Scientist: The target is a coiled coil domain-containing protein from Cyanobacteriota, possibly just one domain of it: MTLQNEKRQVYQDKVKAQLDKFNAQIDEMKAKANQAKADTALEYNNKLEEIYTKRDAAQAKLEELQKASEQAWGEMQVGFEKAWKELNTAFESAVAKLK

The starting minibinder is: SEVVEELIKELDAEVEFDPDLGIVKLKVRLPEEKMEELIDEGAFDEFKEELDAYLESRGVDDPFFLINPFTGELVVLLSAEDREKVLKAVEENR

Computed backbone of the complex, before any changes:
Amino acid sequence: MTLQNEKRQVYQDKVKAQLDKFNAQIDEMKAKANQAKADTALEYNNKLEEIYTKRDAAQAKLEELQKASEQAWGEMQVGFEKAWKELNTAFESAVAKLK
Amino acid sequence: SEVVEELIKELDAEVEFDPDLGIVKLKVRLPEEKMEELIDEGAFDEFKEELDAYLESRGVDDPFFLINPFTGELVVLLSAEDREKVLKAVEENR
Repeated sequence: MTLQNEKRQVYQDKVKAQLDKFNAQIDEMKAKANQAKADTALEYNNKLEEIYTKRDAAQAKLEELQKASEQAWGEMQVGFEKAWKELNTAFESAVAKLK
Repeated sequence: SEVVEELIKELDAEVEFDPDLGIVKLKVRLPEEKMEELIDEGAFDEFKEELDAYLESRGVDDPFFLINPFTGELVVLLSAEDREKVLKAVEENR
């Protein structure tokens, strides 16, 4: 086990923990969307579906990162960070609809 | 809460308005050690409750949070109508 492998494992553990906590915020958003007026509930649910899709994509990229060879790890990291940005963007869009 | 107020005082806080989405982002950069504490089980939930209470006392309801583990940035997502309240709170604690 090299120092670089230890740094990669720490990175992977941090982002996994953050994805897990993100699920709690999605659940909170879902609860608030259920309290929304009927005429806006469909838009909220559409935004939630987009979030779930992006969350699943980020989870898949994390799994690729965890399995990546040392040579491929940096490429997989970039892919994960892009998926994470897309998830955050979807989340921000959904928050805007709850307002 | 005193914990949240100390965090805001110690860290650079930036208020950004997103006109396309109509939301306000309160961005706080966390040192790596504080980020690790917040990722710890239970610590994040407690911090979130304290931050919610703090913002509610300032008239800001229903904040949502994003944490960027790559940069250590905490982003609080708020209604655009809360912009002045948030700016005032940041200035008062800086």

Colleague: Every structure here, like every gain, loss or neutral effect, is a computed estimate rather than a measurement.

Scientist: What happens with p.Lys25Leu + p.Leu78Met, in the binder's second and fourth strands?

Colleague: The pair is expected to hurt badly, so the start remains the working design. Lys25 forms a salt bridge with the target's Glu92, which leucine cannot do, while Leu78 has no consistent contact. The variant cannot be placed reliably. The lost charge is a plausible cause, but the substitutions aren't separated.

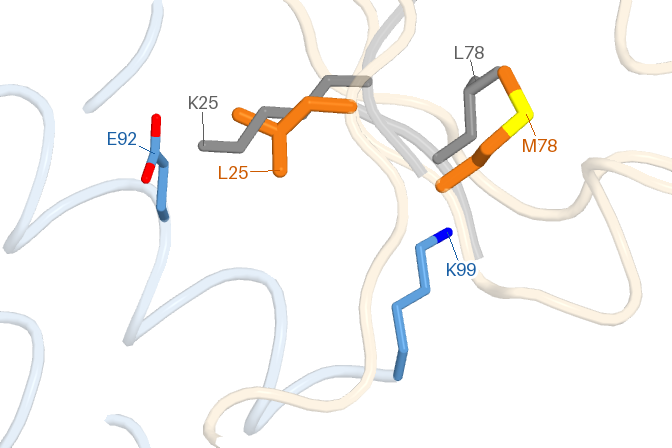
The p.Lys25Leu + p.Leu78Met sites with target Glu92 and Lys99, showing old side chains in gray, new ones in orange and target residues in blue. Each close-up shows one of several predicted models, with close polar atoms joined by dashes; the text goes by what most predictions agree on, which may be fewer bonds.

Scientist: And p.Phe70Arg, in the loop after the third strand?

Colleague: It is predicted to weaken binding sharply and is dropped. Phe70 lies against the target's Tyr11, Val15, Phe80, Glu81 and Trp84. With arginine no trustworthy pose emerges, probably because a charge suits this mostly nonpolar patch poorly.

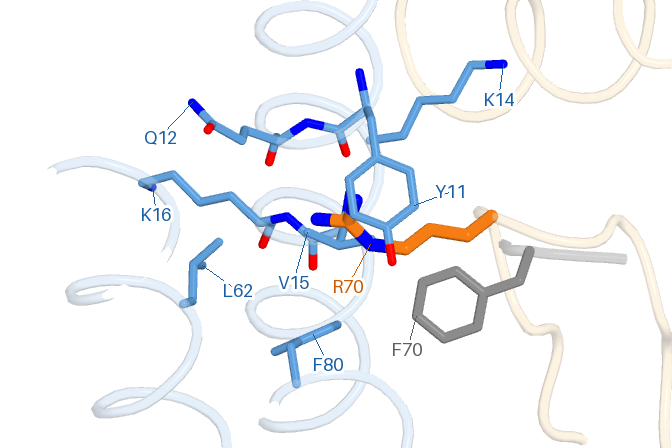
The p.Phe70Arg variant laid onto the earlier pose, with target residues including Tyr11, Val15 and Phe80.

Scientist: What about p.Leu66Asp, in the third strand itself?

Colleague: That is expected to hurt, and leucine stays. It nestles among the target's Phe22, Asn88, Phe91 and Glu92. Aspartate leaves the pose uncertain, and would presumably put a negative charge beside aromatic rings and a glutamate.

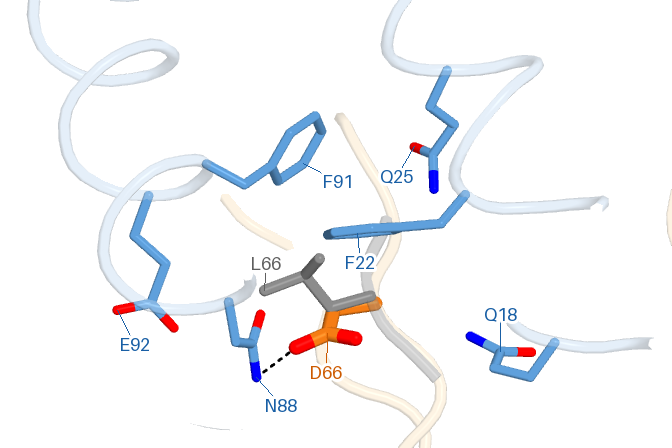
The p.Leu66Asp site with target Phe22, Asn88, Phe91 and Glu92.

Scientist: How does p.Phe64Leu fare, on the same strand?

Colleague: It is predicted to weaken binding, so we keep phenylalanine. The ring spans the target's Met29, Lys32, Phe91, Val95 and Leu98. Leucine gives no dependable placement; though hydrophobic, it may be too small to cover that surface.

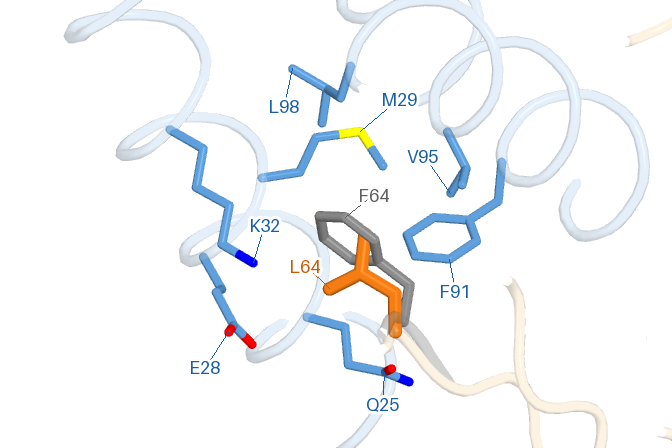
The p.Phe64Leu site with target Met29, Lys32, Phe91, Val95 and Leu98.

Scientist: Next is p.Leu21Trp + p.Leu38Lys, in a loop and the second helix.

Colleague: Together they are expected to hurt greatly, and neither is kept. Leu21 rests on the target's Glu92, Ser93 and Ala96, while Leu38 only grazes the target's Lys21. The variant's position is unresolved. Tryptophan could be too bulky, or lysine could repel that target lysine.

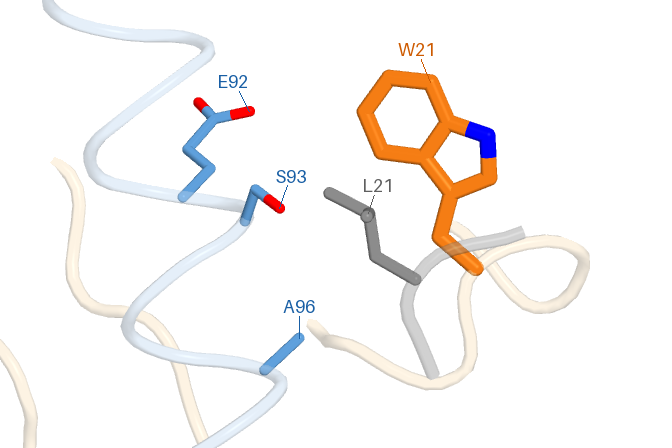
The p.Leu21Trp substitution laid onto the earlier pose, with target Glu92, Ser93 and Ala96.

Scientist: What does p.Leu77Arg do in the fourth strand?

Colleague: Binding is predicted to weaken a great deal, so it is discarded. Leu77 covers the target's Phe91, Glu92 and Val95. Arginine yields no credible pose, suggesting that burying its charge costs more than pairing with the glutamate could repay.

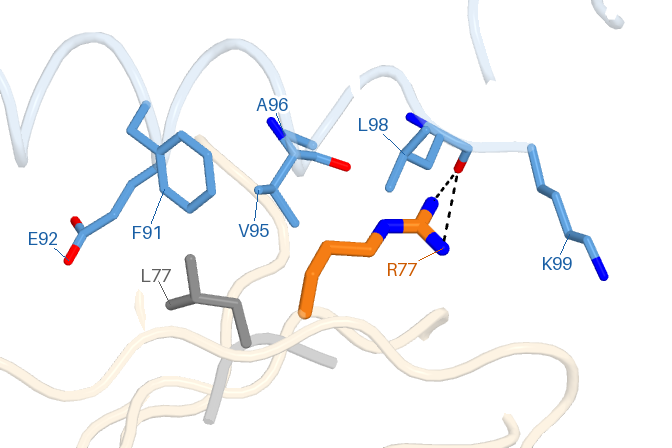
The p.Leu77Arg site with target Phe91, Glu92 and Val95.

Scientist: And p.Pro69Met, in the loop after the third strand?

Colleague: This is expected to help, and it joins the working design. Proline touches the target's Gln18 and Trp84; methionine keeps Gln18 and trades Trp84 for Val15. Its longer, flexible side chain may fit that helix better, or removing proline may relax the loop.

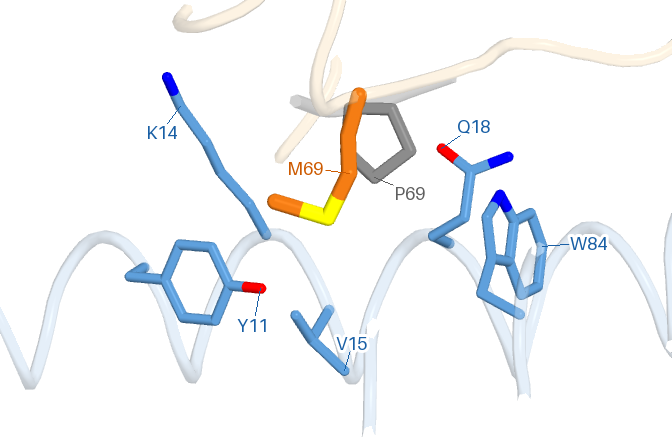
The p.Pro69Met site with target Val15, Gln18 and Trp84.

Scientist: What about p.Glu41Asn, in the third helix?

Colleague: Predicted binding hardly moves, so it isn't adopted. Glu41 pairs with the target's Lys21 but also sits near the like-charged Asp20. Asparagine makes no lasting contact, while binder Ile39 picks up target Ala17. The lost attraction and repulsion may roughly cancel.

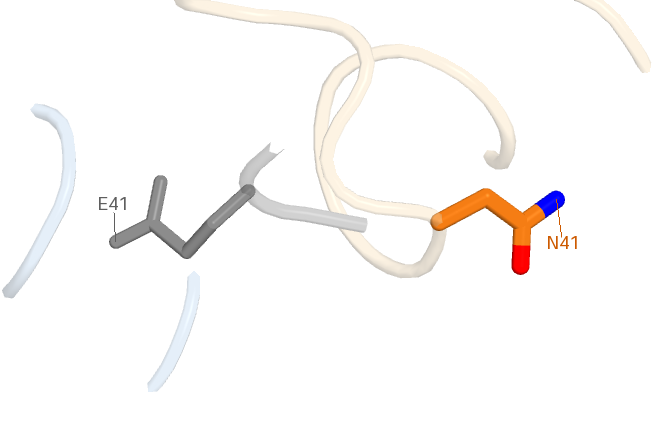
The p.Glu41Asn site, with the old binder laid onto the new pose and no target residue close enough to draw.

Scientist: Does p.Leu38Ile matter in the second helix?

Colleague: It is expected neither to help nor to hurt, and leucine stays. In the working design, Leu38 makes a backbone hydrogen bond to the target's Lys21. Isoleucine has no stable contact, so that bond seems dispensable.

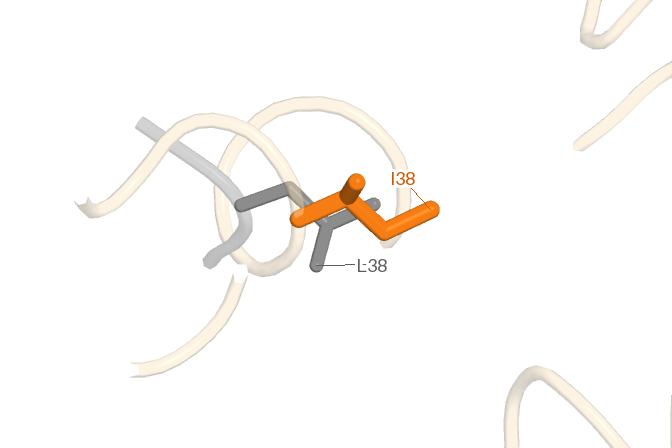
The p.Leu38Ile site, with the old binder laid onto the new pose and no target residue near enough to show.

Scientist: And p.Glu36Tyr, in that same helix?

Colleague: No real change is predicted, so it is left out. Glu36 now only brushes the target's Lys14. Tyrosine lies against that lysine, but the extra contact apparently adds little.

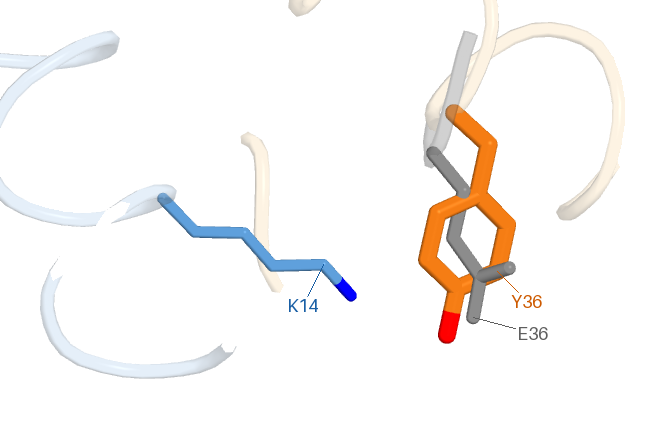
The p.Glu36Tyr site with target Lys14.

Scientist: How about p.Ile23Thr + p.Lys48Gln, in the second strand and third helix?

Colleague: This step is predicted to weaken binding and is set aside. Threonine still meets the target's Ala96, as isoleucine does, but is more polar. Glutamine gives up Lys48's salt bridge to the target's Glu28 and just skims its Gln25. Either loss could be responsible.

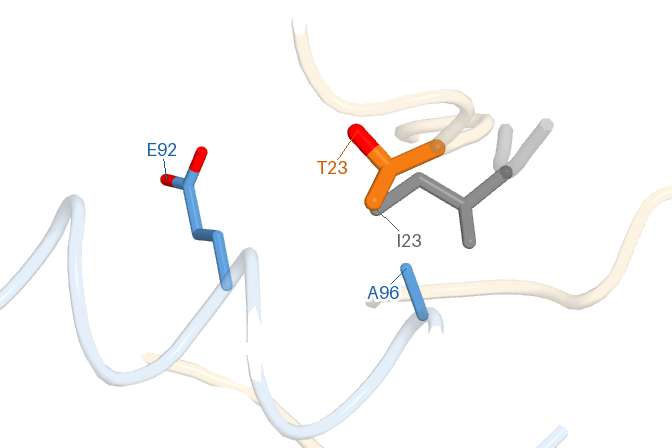
The p.Ile23Thr site with target Glu92 and Ala96.

Scientist: What does p.Glu36Thr give?

Colleague: Its expected effect is neutral, and glutamate stays. The faint contact with the target's Lys14 disappears. With tyrosine and threonine both tolerated, this position seems peripheral.

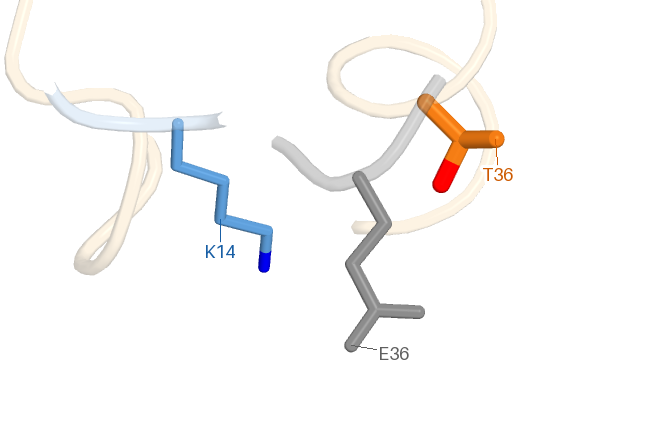
The p.Glu36Thr site with target Lys14.

Scientist: And p.Lys25Gln, in the second strand?

Colleague: It is expected to hurt, so lysine remains. The salt bridge to the target's Glu92 becomes a neutral hydrogen bond. Binder Phe65 also loses its backbone bond to target Gln25, and binder Leu66 its contact with Glu92. The charge may help hold the sheet in place, consistent with the earlier pair containing leucine here.

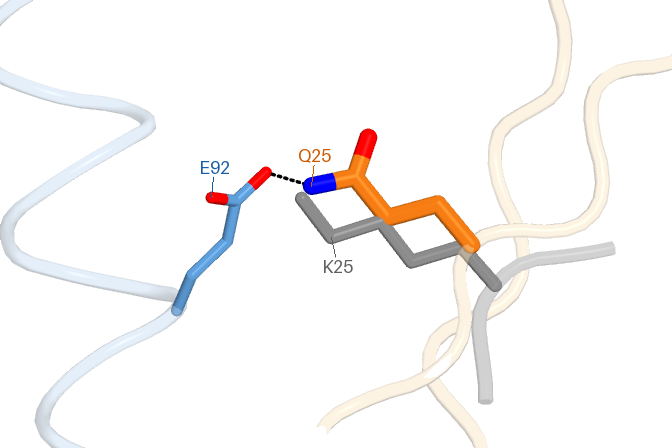
The p.Lys25Gln site with target Glu92.

Scientist: What happens with p.Leu21Tyr + p.Phe64Lys?

Colleague: A large weakening of binding is predicted, and both are dropped. Tyrosine contacts the target's Ser93 and Ala96, where leucine currently meets Glu92 and Ser93. Lys64 forms a salt bridge with the target's Glu28 and retains Phe91 and Val95, but loses the ring's contacts with Met29, Lys32 and Leu98. That lost coverage fits the leucine result at 64, though tyrosine may contribute.

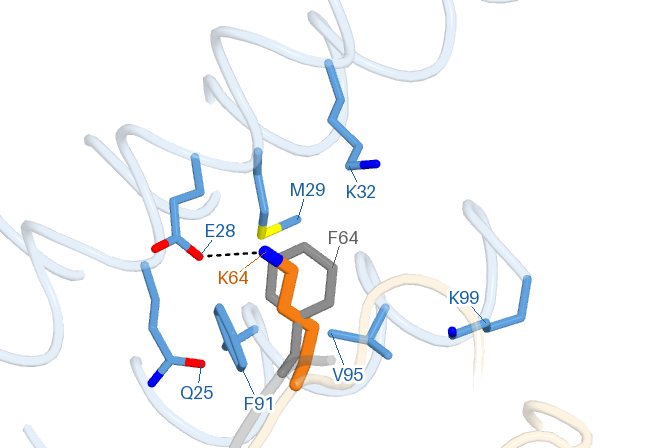
The p.Phe64Lys site with target Glu28, Met29, Lys32, Phe91 and Val95.

Scientist: What about reversing a charge with p.Glu41Lys?

Colleague: Predicted binding stays about level, and the working design is unchanged. Lysine keeps neither glutamate's bridge to the target's Lys21 nor any steady contact, and binder Asp62 loses its bridge to target Lys32. As with asparagine, the charge at 41 appears unimportant.

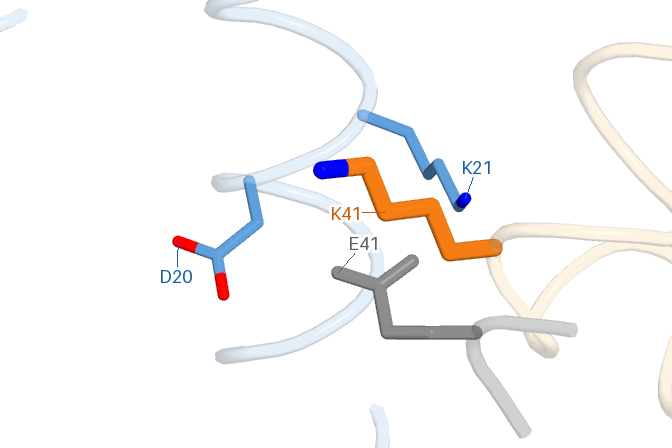
The p.Glu41Lys site with target Asp20 and Lys21.

Scientist: And p.Ile67Asn, in the third strand?

Colleague: That is expected to hurt and isn't kept. Isoleucine lightly touches the target's Gln18 and Trp84; asparagine is just as tentative with Gln18, Lys21 and Gln25. Elsewhere, binder Phe44, Lys48 and Asp61 lose their respective contacts with target Lys21, Glu28 and Lys99. A hydrophobic residue here may support the binder's own shape.

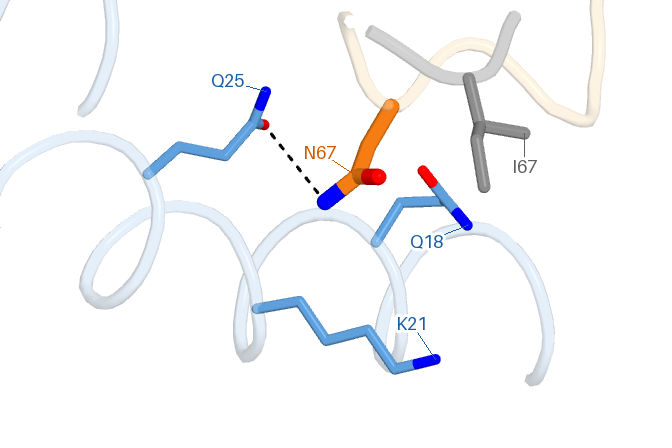
The p.Ile67Asn site with target Gln18, Lys21 and Gln25.

Scientist: How does p.Phe70Ile fare?

Colleague: It is predicted to strengthen binding greatly and enters the working design. Isoleucine keeps the target's Tyr11 and Val15, adds Lys14, and leaves Phe80, Glu81 and Trp84. Binder Ile67 gains target Lys21, while binder Asp61 and Leu66 lose target Lys99 and Glu92. These contacts don't explain so large a gain. Perhaps a compact side chain seats the loop better while staying nonpolar, unlike arginine.

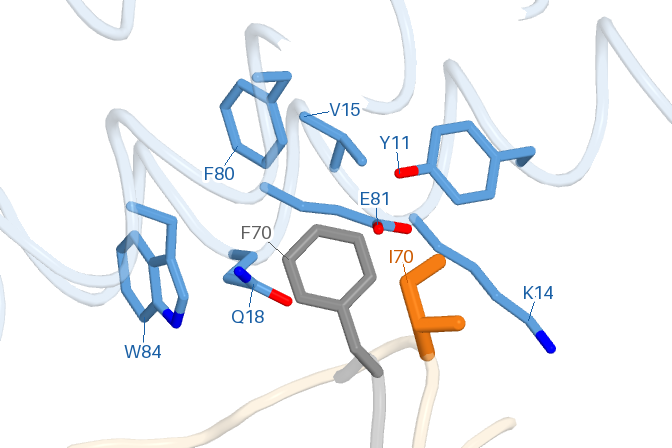
The p.Phe70Ile site with target Tyr11, Lys14, Val15, Phe80, Glu81 and Trp84.

Scientist: What about p.Ile67Leu + p.Asn68Asp, neighbors in the third strand?

Colleague: The pair is expected to help, and both are carried forward. Leu67 still leans on the target's Lys21 and adds a backbone hydrogen bond to its Gln18. Asn68 only grazes the target's Gln18 and Trp84, whereas aspartate sits against Trp84 and hydrogen-bonds to it and Asn88.

Binder Lys25, Glu41 and Phe64 gain packing with target Glu92, Lys21 and Lys99, respectively. Meanwhile Phe64 loses target Glu28 and Phe91, and binder Ile70 loses target Val15. The new hydrogen bonds may explain the gain, but neither substitution can take sole credit.

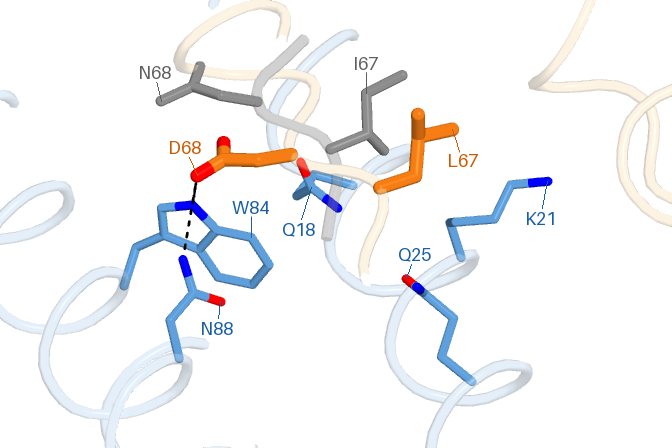
The p.Ile67Leu + p.Asn68Asp sites with target Gln18, Lys21, Trp84 and Asn88.

Scientist: And p.Leu38Thr + p.Lys48Arg?

Colleague: Binding is predicted to weaken, so neither is taken. Threonine preserves the backbone bond to the target's Lys21, and arginine preserves the bridge to its Glu28 while adding packing there. Binder Ile70 regains target Val15, but binder Leu21, Lys25 and Ile39 lose contacts with target Ser93, Glu92 and Lys21, respectively. The substituted residues' own contacts don't account for the decline.

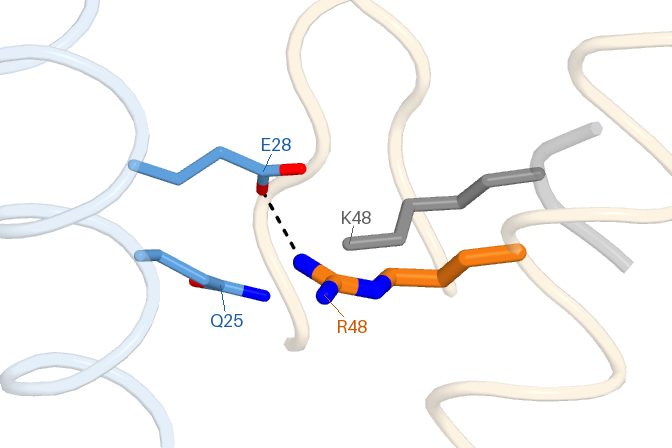
The p.Lys48Arg site with target Gln25 and Glu28.

Scientist: Which design comes out best overall?

Colleague: The one carrying p.Ile67Leu + p.Asn68Asp + p.Pro69Met + p.Phe70Ile. It is predicted to bind far more strongly than the start, with a confidently modelled interface. Its sequence is: SEVVEELIKELDAEVEFDPDLGIVKLKVRLPEEKMEELIDEGAFDEFKEELDAYLESRGVDDPFFLLDMITGELVVLLSAEDREKVLKAVEENR

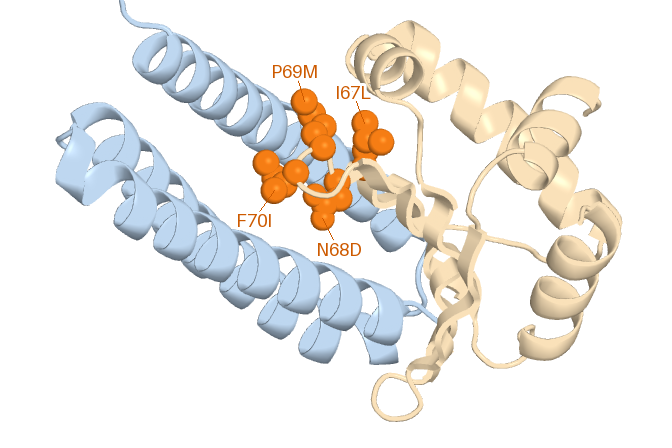
The whole final complex, with the target pale blue, the binder pale orange and side chains that differ from the start as orange spheres.

Scientist: So what does this target want from a binder?

Colleague: The predictions favor a hydrophobic sheet face laid across its helices. That means a large ring at binder position 64 for target Met29, Val95 and Leu98, and leucines at 66 and 77 around target Phe91. They also favor a nonpolar residue at 67, methionine at 69 and compact isoleucine at 70, which in the final model meets target Phe80, Glu81 and Trp84.

Among polar contacts, they favor binder Lys25 opposite target Glu92 and, alongside Leu67, binder Asp68 bonding to target Trp84 and Asn88. Binder Leu21, Ile23 and Lys48 seem worth keeping, though the evidence comes only from paired substitutions. Binder positions 36 and 41 look tolerant, and 38 accepts isoleucine. The predictions argue against shrinking the ring at 64, neutralizing 25, making 67 polar, or putting charges at 64, 66, 70 or 77.